Student: The target is a VapC family toxin of a type II toxin-antitoxin system from an unclassified Rhizobium: MSVIIDTNVLVRAIVQDNAEEAERAMAVLAAHEVVIPNQTFCELIWVLGRVYKLSHGELIGVVSAWSDTEGVVVDTAAVAAGLAIMKRGGDFADGIVAFEGRRMGGSVLATFDRRAARILADEGNECILV

The starting antibody Fv, numbered sequentially along its heavy (H:) and light (L:) chains, is: VH: EVQLQESGPSLVKPSQTLSLTCSVTGDSKNILFWSWIRKFPGNKLEYMGYILYFGGKDYHPSLKSRISITRDTSKNQYYLQLNSVTTEDTATYYCASLSNGVWGAGTTVTVSS VL: DIVLTQSPATLSVTPGDSVSLSCRASQSVSEYLHWYQQKSHESPRLLIKYAKELASGIPSRFSGSGSGTDFTLSINSVETEDFGMYFCQQSLGAFFTFGGGTKLEIK

This is the structural model for those sequences.
């Protein structure tokens, strides 16, 4: 049975400030093939960065560690796009948004964020700065 | 507060496996990343790899073929194993959590015949 | 790997002097650059995080500046306790890298 994992389950498996919930989360991850949706990764990164103060590189490490774990299924191409943006100092979610938008038939990303647009363009994502 | 202490052999022969332990005391519940870092003679620092509490890990590509990082959560210990060492692996080894600014005291390992 | 190049390799000064230490990255690391002090037989001590932010408990005579590829650690009026090694470290990538260090020594 493949189980779709939400953000809170992943957070409990990484952050051990509630031992009982961490144990239950780990038990689910050990018993099943798990699927981590792109939205779950985006939410995880936001929580770990803002609430738990992980550095940019540590956030890359978390995504990479989950993606490389046996029994964990991810959207490999989307995660790679998100990580590519992060490795340039950008936000994982921007890479996911650009990738998913193109998969749905979009060609240009509109954004107010000049820095994000520059980073996205360097990875081959056309942007319009609004 | 949390404290980290490395332990293991100070002398290892070439081609052998180097095994080190990081013992953790104090409140470590908010420490997520457990890293191994080494400082070579001449003060060059190298980030070797990390393990997360749930067991997820990754290693620097240059070491991936011969490094293993593991943990025993019941003992609150983290382990480094480096196979097939050479004299170039002579260094001071640290366990650390860099986002928290916490480093162990370091343990010096000499690889020599 | 992102290479961090520190200069000078050694800086000999008299207590009371003001000094600047340089760290140059092989590619932009934005503001994800940190500075450590390491004295003989001690573990590294975090001084500056995110290029400019003093770590807790660090004297105000220490300051950091820069972004992107060029970073500077400044010590205003060096005290005898400041002698030792200084390293920069980047946290842009998952595998952190460190500069080769600058030794601050008494003249």
């Amino acid at each position: 049975m493949s189980v779709i994992i939400d953000t809170n389950v992943l957070v409990r498996a990484i952050v051990q400030d509630n031992a009982e919930e961490a144990e239950r989360a780990m038990a689910v991850l050990a018993a099943h093939e798990v699927v981590i949706p792109n939205q779950t990764f985006c939410e995880l990164i936001w929580v770990l960065g803002r609430v738990y103060k992980l550095s940019h590189g540590e956030l890359i490490g978390v995504v990479s560690a989950w993606s490389d774990t046996e029994g964990v299924v991810v959207d490999t191409a989307a995660v790679a796009a998100g990580l590519a943006i992060m490795k340039r100092g950008g936000d994982f979610a921007d890479g996911i948004v650009a990738f998913e938008g193109r998969r749905m038939g979009g060609s240009v990303l509109a954004t107010f964020d000049r820095r994000a647009a520059r980073i996205l363009a360097d990875e081959g994502n056309e942007c319009i700065l609004v | 507060e949390v404290q980290l202490q490395e332990s293991g052999p100070s002398l290892v022969k070439p081609s052998q496996t180097l095994s080190l332990t990081c013992s953790v005391t104090g409140d470590s519940k908010n420490i997520l990343f457990w890293s191994w870092i080494r400082k070579f003679p001449g003060n060059k620092l190298e980030y070797m790899g990390y393990i997360l509490y749930f067991g997820g890990k990754d290693y620097h590509p240059s070491l991936k073929s011969r490094i293993s990082i593991t943990r025993d959560t019941s003992k609150n210990q983290y382990y480094l194993q480096l196979n097939s060492v050479t004299t170039e692996d002579t260094a001071t080894y640290y366990c650390a959590s860099l986002s928290n600014g916490v480093w162990g005291a370091g343990t010096t390992v000499t690889v020599s015949s | 790997d992102i290479v961090l190049t520190q200069s000078p390799a050694t800086l000999s000064v008299t207590p009371g002097d003001s000094v600047s230490l340089s760290c140059r990255a092989s590619q932009s690391v934005s503001e994800y650059l940190h500075w450590y002090q390491q004295k003989s037989h001690e573990s590294p001590r975090l001084l500056i995080k995110y290029a400019k932010e003093l770590a807790s408990g660090i004297p105000s005579r220490f300051s950091g500046s820069g972004s992107g590829t060029d970073f500077t650690l400044s010590i205003n009026s060096v005290e005898t306790e400041d002698f030792g090694m200084y390293f920069c470290q980047q946290s842009l990538g998952a595998f952190f890298t460190f500069g080769g260090g600058t030794k601050l020594e008494i003249k």

Tutor: None of these binders has been made or tested, so all structures and binding effects are predictions.

Student: What comes of H:asparagine 30 to threonine with L:glycine 93 to serine?

Tutor: H:Asn30 grazes target Asp17, and L:Gly93 grazes target Gly57 and Ile60. The mutant is predicted to bind about equally well, so the parent sequence stays. Neither replacement makes a firm contact.

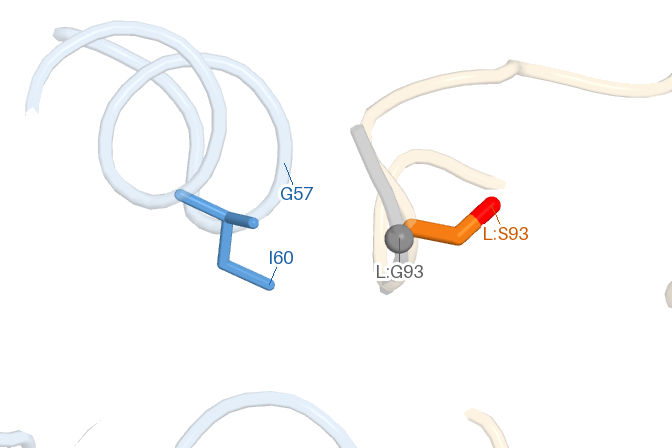
L:glycine 93 to serine near target Gly57 and Ile60, with the old residue gray, the new orange and the target's blue. The close-ups each come from a single predicted structure, whose polar contacts are dashed; a bond that most other predictions lack is treated as absent in the text.

Student: And H:leucine 32 to valine with H:glycine 56 to alanine?

Tutor: H:Leu32 rests against target Ile14, Val15 and Leu54, while H:Gly56 brushes target Ala65. This mutant is predicted to bind better and becomes the parent sequence. H:Val32 keeps target Ile14 and Leu54, and H:Ala56 remains marginal. Compact valine may suit this hydrophobic patch, though either edit could be responsible.

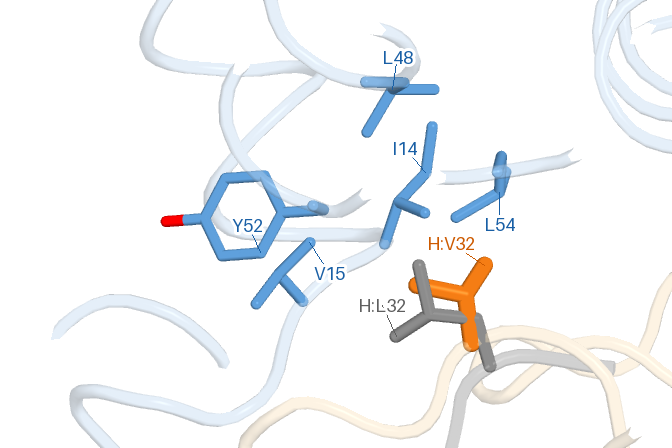
H:leucine 32 to valine beside target Ile14, Val15 and Leu54.

Student: What about H:serine 99 to tyrosine with L:tyrosine 32 to serine?

Tutor: H:Ser99 hydrogen-bonds to target Glu58. L:Tyr32 packs against and hydrogen-bonds to target His56 and the Gly89 backbone. The edits are predicted to weaken binding greatly and are dropped. H:Tyr99 gains target Tyr52, Lys53 and Leu54, but L:Ser32 hardly reaches target His56. Losing the light-chain ring and its bonds probably outweighs the gains.

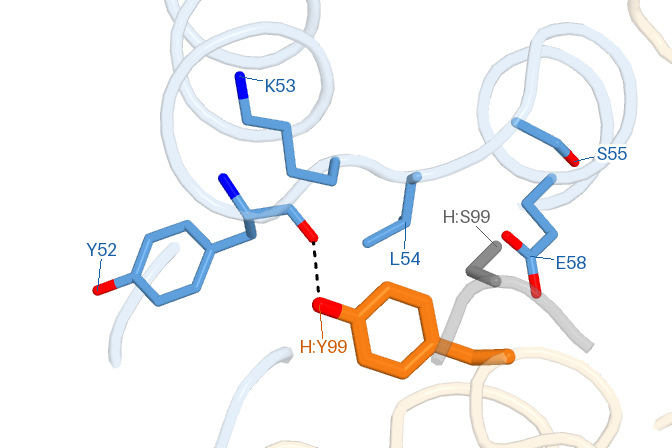
H:serine 99 to tyrosine among target Tyr52, Lys53, Leu54 and Glu58.

Student: H:lysine 29 to asparagine with L:glycine 93 to leucine?

Tutor: H:Lys29 contacts target Asp17 and bonds backbone to backbone with target Gln16, while L:Gly93 skims target Gly57. The pair is predicted to be harmless but is not kept. H:Asn29 preserves both contacts, and L:Leu93 reaches target Lys87 without evident benefit.

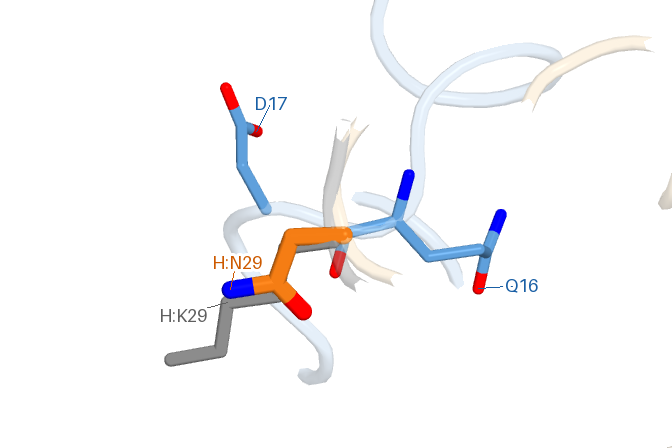
H:lysine 29 to asparagine beside target Gln16 and Asp17.

Student: And H:lysine 29 to serine with L:glutamate 31 to aspartate?

Tutor: H:Lys29 has those same contacts, and L:Glu31 forms a salt bridge with target Arg115. Predicted binding is about level, so the parent sequence stands. H:Ser29 retains the contacts, while the shorter L:Asp31 loses the bridge, suggesting it is dispensable.

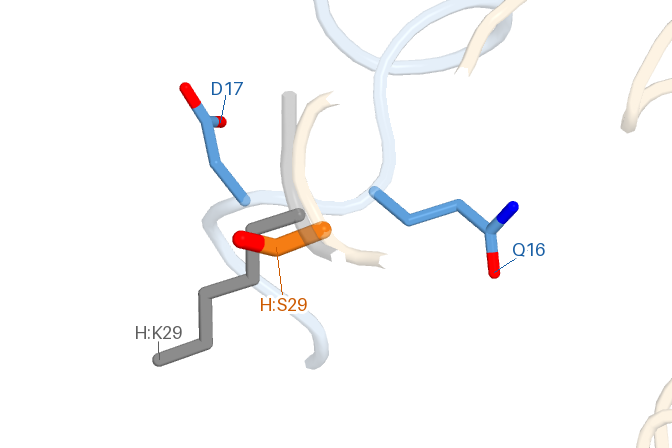
H:lysine 29 to serine beside target Gln16 and Asp17.

Student: How do H:tyrosine 53 to histidine and L:tyrosine 50 to phenylalanine fare?

Tutor: H:Tyr53 leans on target Gln16, and L:Tyr50 lightly touches target Lys53, Leu54 and Ser55. The mutant is comparable by the score and is set aside. H:His53 still meets target Gln16, and L:Phe50 settles against target Ser55, so these rings seem interchangeable.

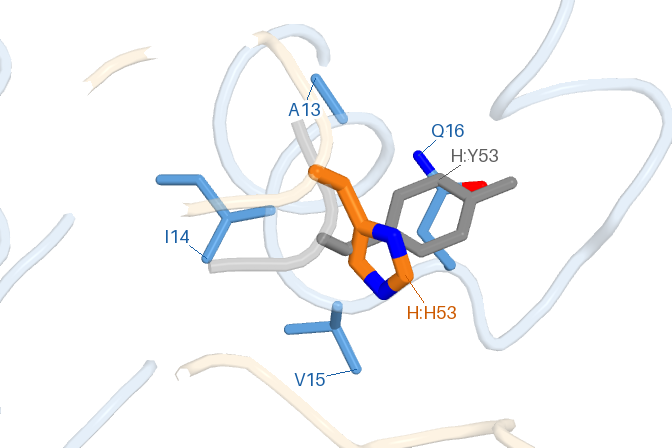
H:tyrosine 53 to histidine near target Ile14 and Gln16.

Student: What about H:valine 32 to isoleucine with H:tyrosine 53 to threonine?

Tutor: H:Val32 touches target Ile14 and Leu54, and H:Tyr53 touches target Gln16. Together the edits are predicted to strengthen binding, and both enter the parent sequence. H:Ile32 adds target Val15 and Tyr52, while H:Thr53 hydrogen-bonds to the backbone of target Ile14. Fuller hydrophobic packing and the new bond may both contribute.

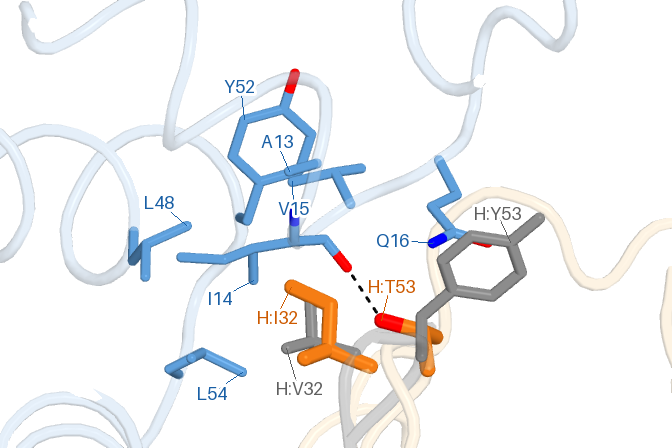
H:valine 32 to isoleucine and H:tyrosine 53 to threonine, with target Ile14, Val15, Tyr52 and Leu54.

Student: H:tyrosine 50 to methionine with L:serine 91 to glycine?

Tutor: H:Tyr50 only grazes target Gly61, and L:Ser91 shares a backbone hydrogen bond with target Gly57. Far inferior by the score, this mutant is discarded. Both contacts persist, so they do not explain the drop. Losing a ring or adding a flexible glycine might unsettle the antibody's loops.

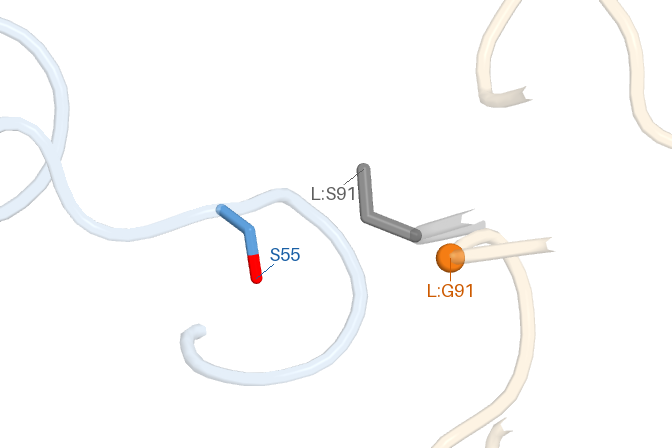
L:serine 91 to glycine near target Ser55.

Student: And H:isoleucine 32 to tyrosine with H:phenylalanine 33 to proline?

Tutor: H:Ile32 covers target Ile14, Val15, Tyr52 and Leu54, and H:Phe33 covers target Leu54, Glu58 and Val62. The mutant is predicted to bind far worse, leaving the parent sequence unchanged. H:Tyr32 finds no stable contact, and H:Pro33 misses target Val62. Tyrosine may be too bulky, and proline may distort the loop.

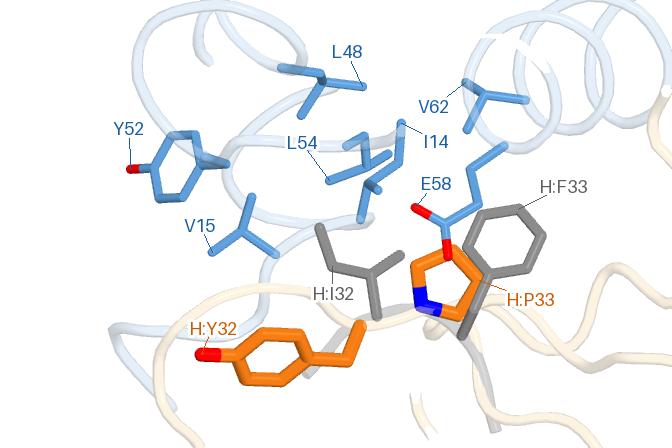
H:isoleucine 32 to tyrosine and H:phenylalanine 33 to proline, with target Ile14, Leu54, Glu58 and Val62.

Student: What of L:leucine 92 to methionine with L:glycine 93 to leucine?

Tutor: L:Leu92 loosely borders target His56, Gly57, Ile60 and Met86 through Gly89, while L:Gly93 skims target Gly57. These edits are predicted to be harmless, and neither is retained. L:Met92 packs against target His56 and Gly89, and L:Leu93 against target Lys87, but lost heavy-chain contacts may offset that.

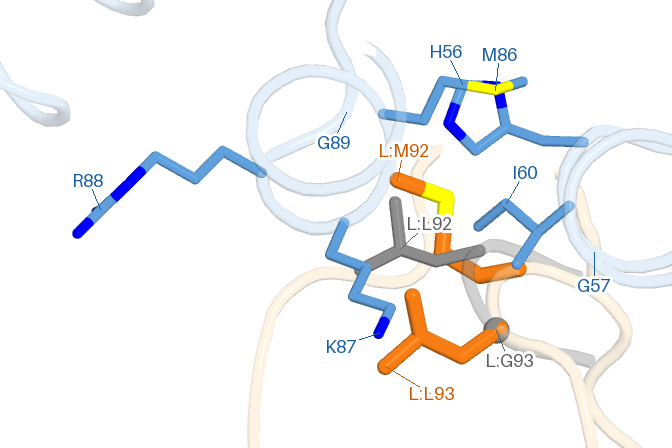
L:leucine 92 to methionine and L:glycine 93 to leucine, with target His56, Lys87 and Gly89.

Student: H:threonine 53 to valine with H:serine 99 to glycine?

Tutor: H:Thr53 hydrogen-bonds to the target's Ile14 backbone, and H:Ser99 to target Glu58 and the Ser55 backbone. The pair is predicted to be harmful and is dropped. H:Val53 merely rests on target Gln16, and H:Gly99 bonds to target Glu58 through its own backbone. Removing one or both hydroxyls is the likely cost.

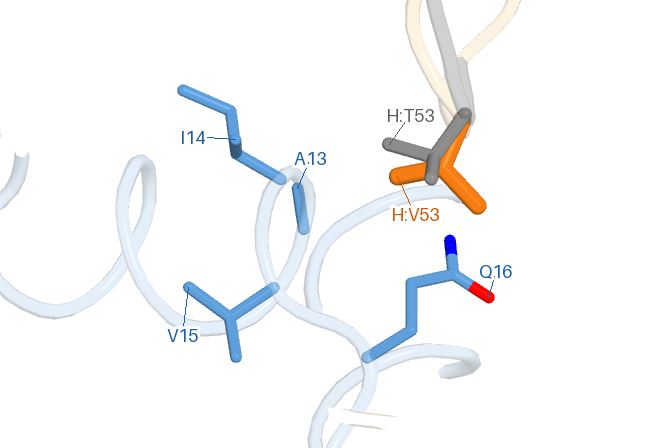
H:threonine 53 to valine near target Ile14 and Gln16.

Student: How about H:lysine 29 to arginine with H:isoleucine 32 to methionine?

Tutor: H:Lys29 meets target Asp17, and H:Ile32 occupies its hydrophobic patch. The mutant is predicted to bind worse, so the parent sequence stays. Both replacements keep those contacts, and H:Met32 even adds target Leu48, but H:Thr53 loses its bond to target Ile14. The longer methionine may displace neighbors.

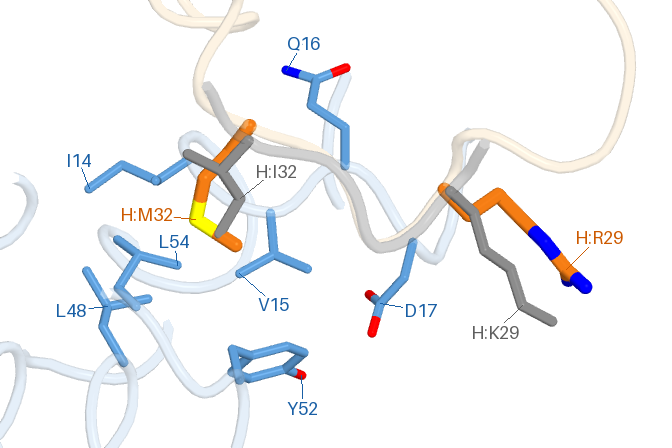
H:lysine 29 to arginine and H:isoleucine 32 to methionine, with target Ile14, Asp17 and Leu48.

Student: And H:isoleucine 32 to lysine with H:phenylalanine 33 to isoleucine?

Tutor: Together the old residues span target Ile14, Val15, Tyr52, Leu54, Glu58 and Val62. The edits are predicted to weaken binding sharply and are rejected. H:Lys32 holds only target Val15, bonding to its backbone, and H:Ile33 only target Glu58. Lost hydrophobic coverage probably explains it.

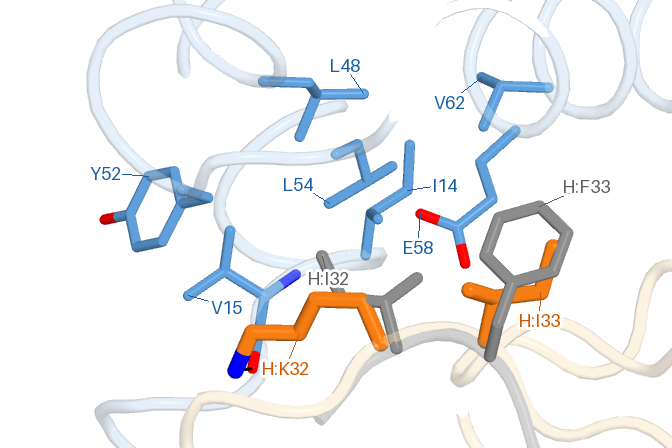
H:isoleucine 32 to lysine and H:phenylalanine 33 to isoleucine, with target Val15, Leu54, Glu58 and Val62.

Student: What about H:leucine 52 to isoleucine with L:phenylalanine 95 to isoleucine?

Tutor: H:Leu52 brushes target Ala65, and L:Phe95 has no lasting target contact. The pair is predicted to be helpful and joins the parent sequence. H:Ile52 packs against target Val62, perhaps because its branching fits there. L:Ile95 also lacks a stable contact, though it could act indirectly.

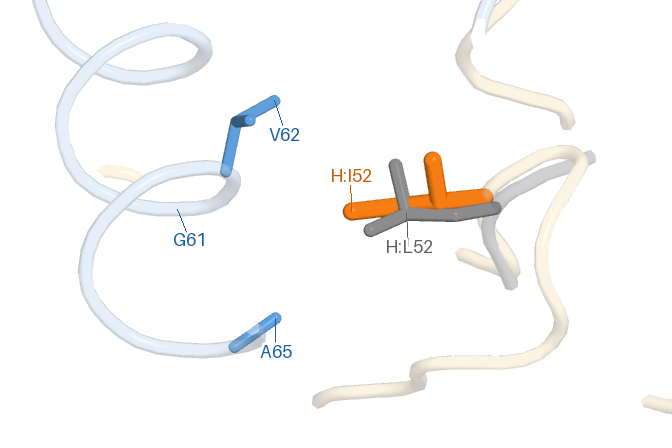
H:leucine 52 to isoleucine near target Gly61, Val62 and Ala65.

Student: And H:lysine 29 to asparagine with L:serine 91 to arginine?

Tutor: H:Lys29 touches target Asp17, and L:Ser91 has its backbone bond with target Gly57. The mutant is inferior by the score and is not kept. Both contacts survive and L:Arg91 adds target Ser55, but H:Ile32 loses target Tyr52. Since H:Asn29 appears tolerated in another pairing, arginine's bulk or charge is the likelier cause.

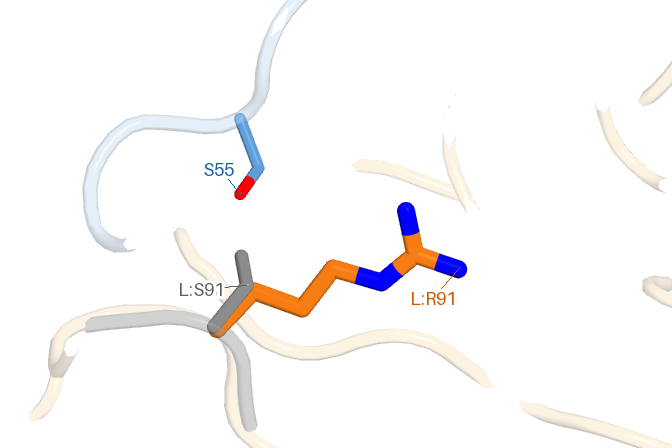
L:serine 91 to arginine near target Ser55.

Student: Which design is best overall?

Tutor: It carries H:Ile32, H:Ile52, H:Thr53, H:Ala56 and L:Ile95, and is predicted to bind far better than the start, with a confidently modelled interface: VH: EVQLQESGPSLVKPSQTLSLTCSVTGDSKNIIFWSWIRKFPGNKLEYMGYIITFGAKDYHPSLKSRISITRDTSKNQYYLQLNSVTTEDTATYYCASLSNGVWGAGTTVTVSS VL: DIVLTQSPATLSVTPGDSVSLSCRASQSVSEYLHWYQQKSHESPRLLIKYAKELASGIPSRFSGSGSGTDFTLSINSVETEDFGMYFCQQSLGAIFTFGGGTKLEIK

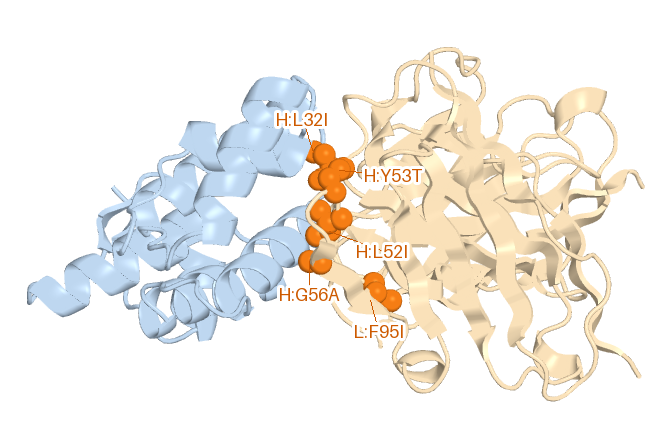
The final complex, with the target pale blue, the binder pale orange and side chains differing from the start as orange spheres.

Student: What does this target want from a binder?

Tutor: The predictions favor a beta-branched hydrophobic residue, H:Ile32, on target Ile14, Val15, Tyr52 and Leu54. Nonpolar H:Phe33 and H:Ile52 cover target Val62, and H:Phe54 reaches target Trp66. They also favor hydroxyls around that patch: H:Thr53 for the target's Ile14 backbone, aromatic L:Tyr32 for target His56 and Gly89, and small serines at H:99 and L:91.

H:29 and L:93 seem tolerant. Mutants with long, charged or aromatic residues at H:32, no ring at H:33, H:50 or L:32, or glycine or arginine at L:91 are predicted to bind worse. Because the edits come in pairs, each single-position preference remains an inference.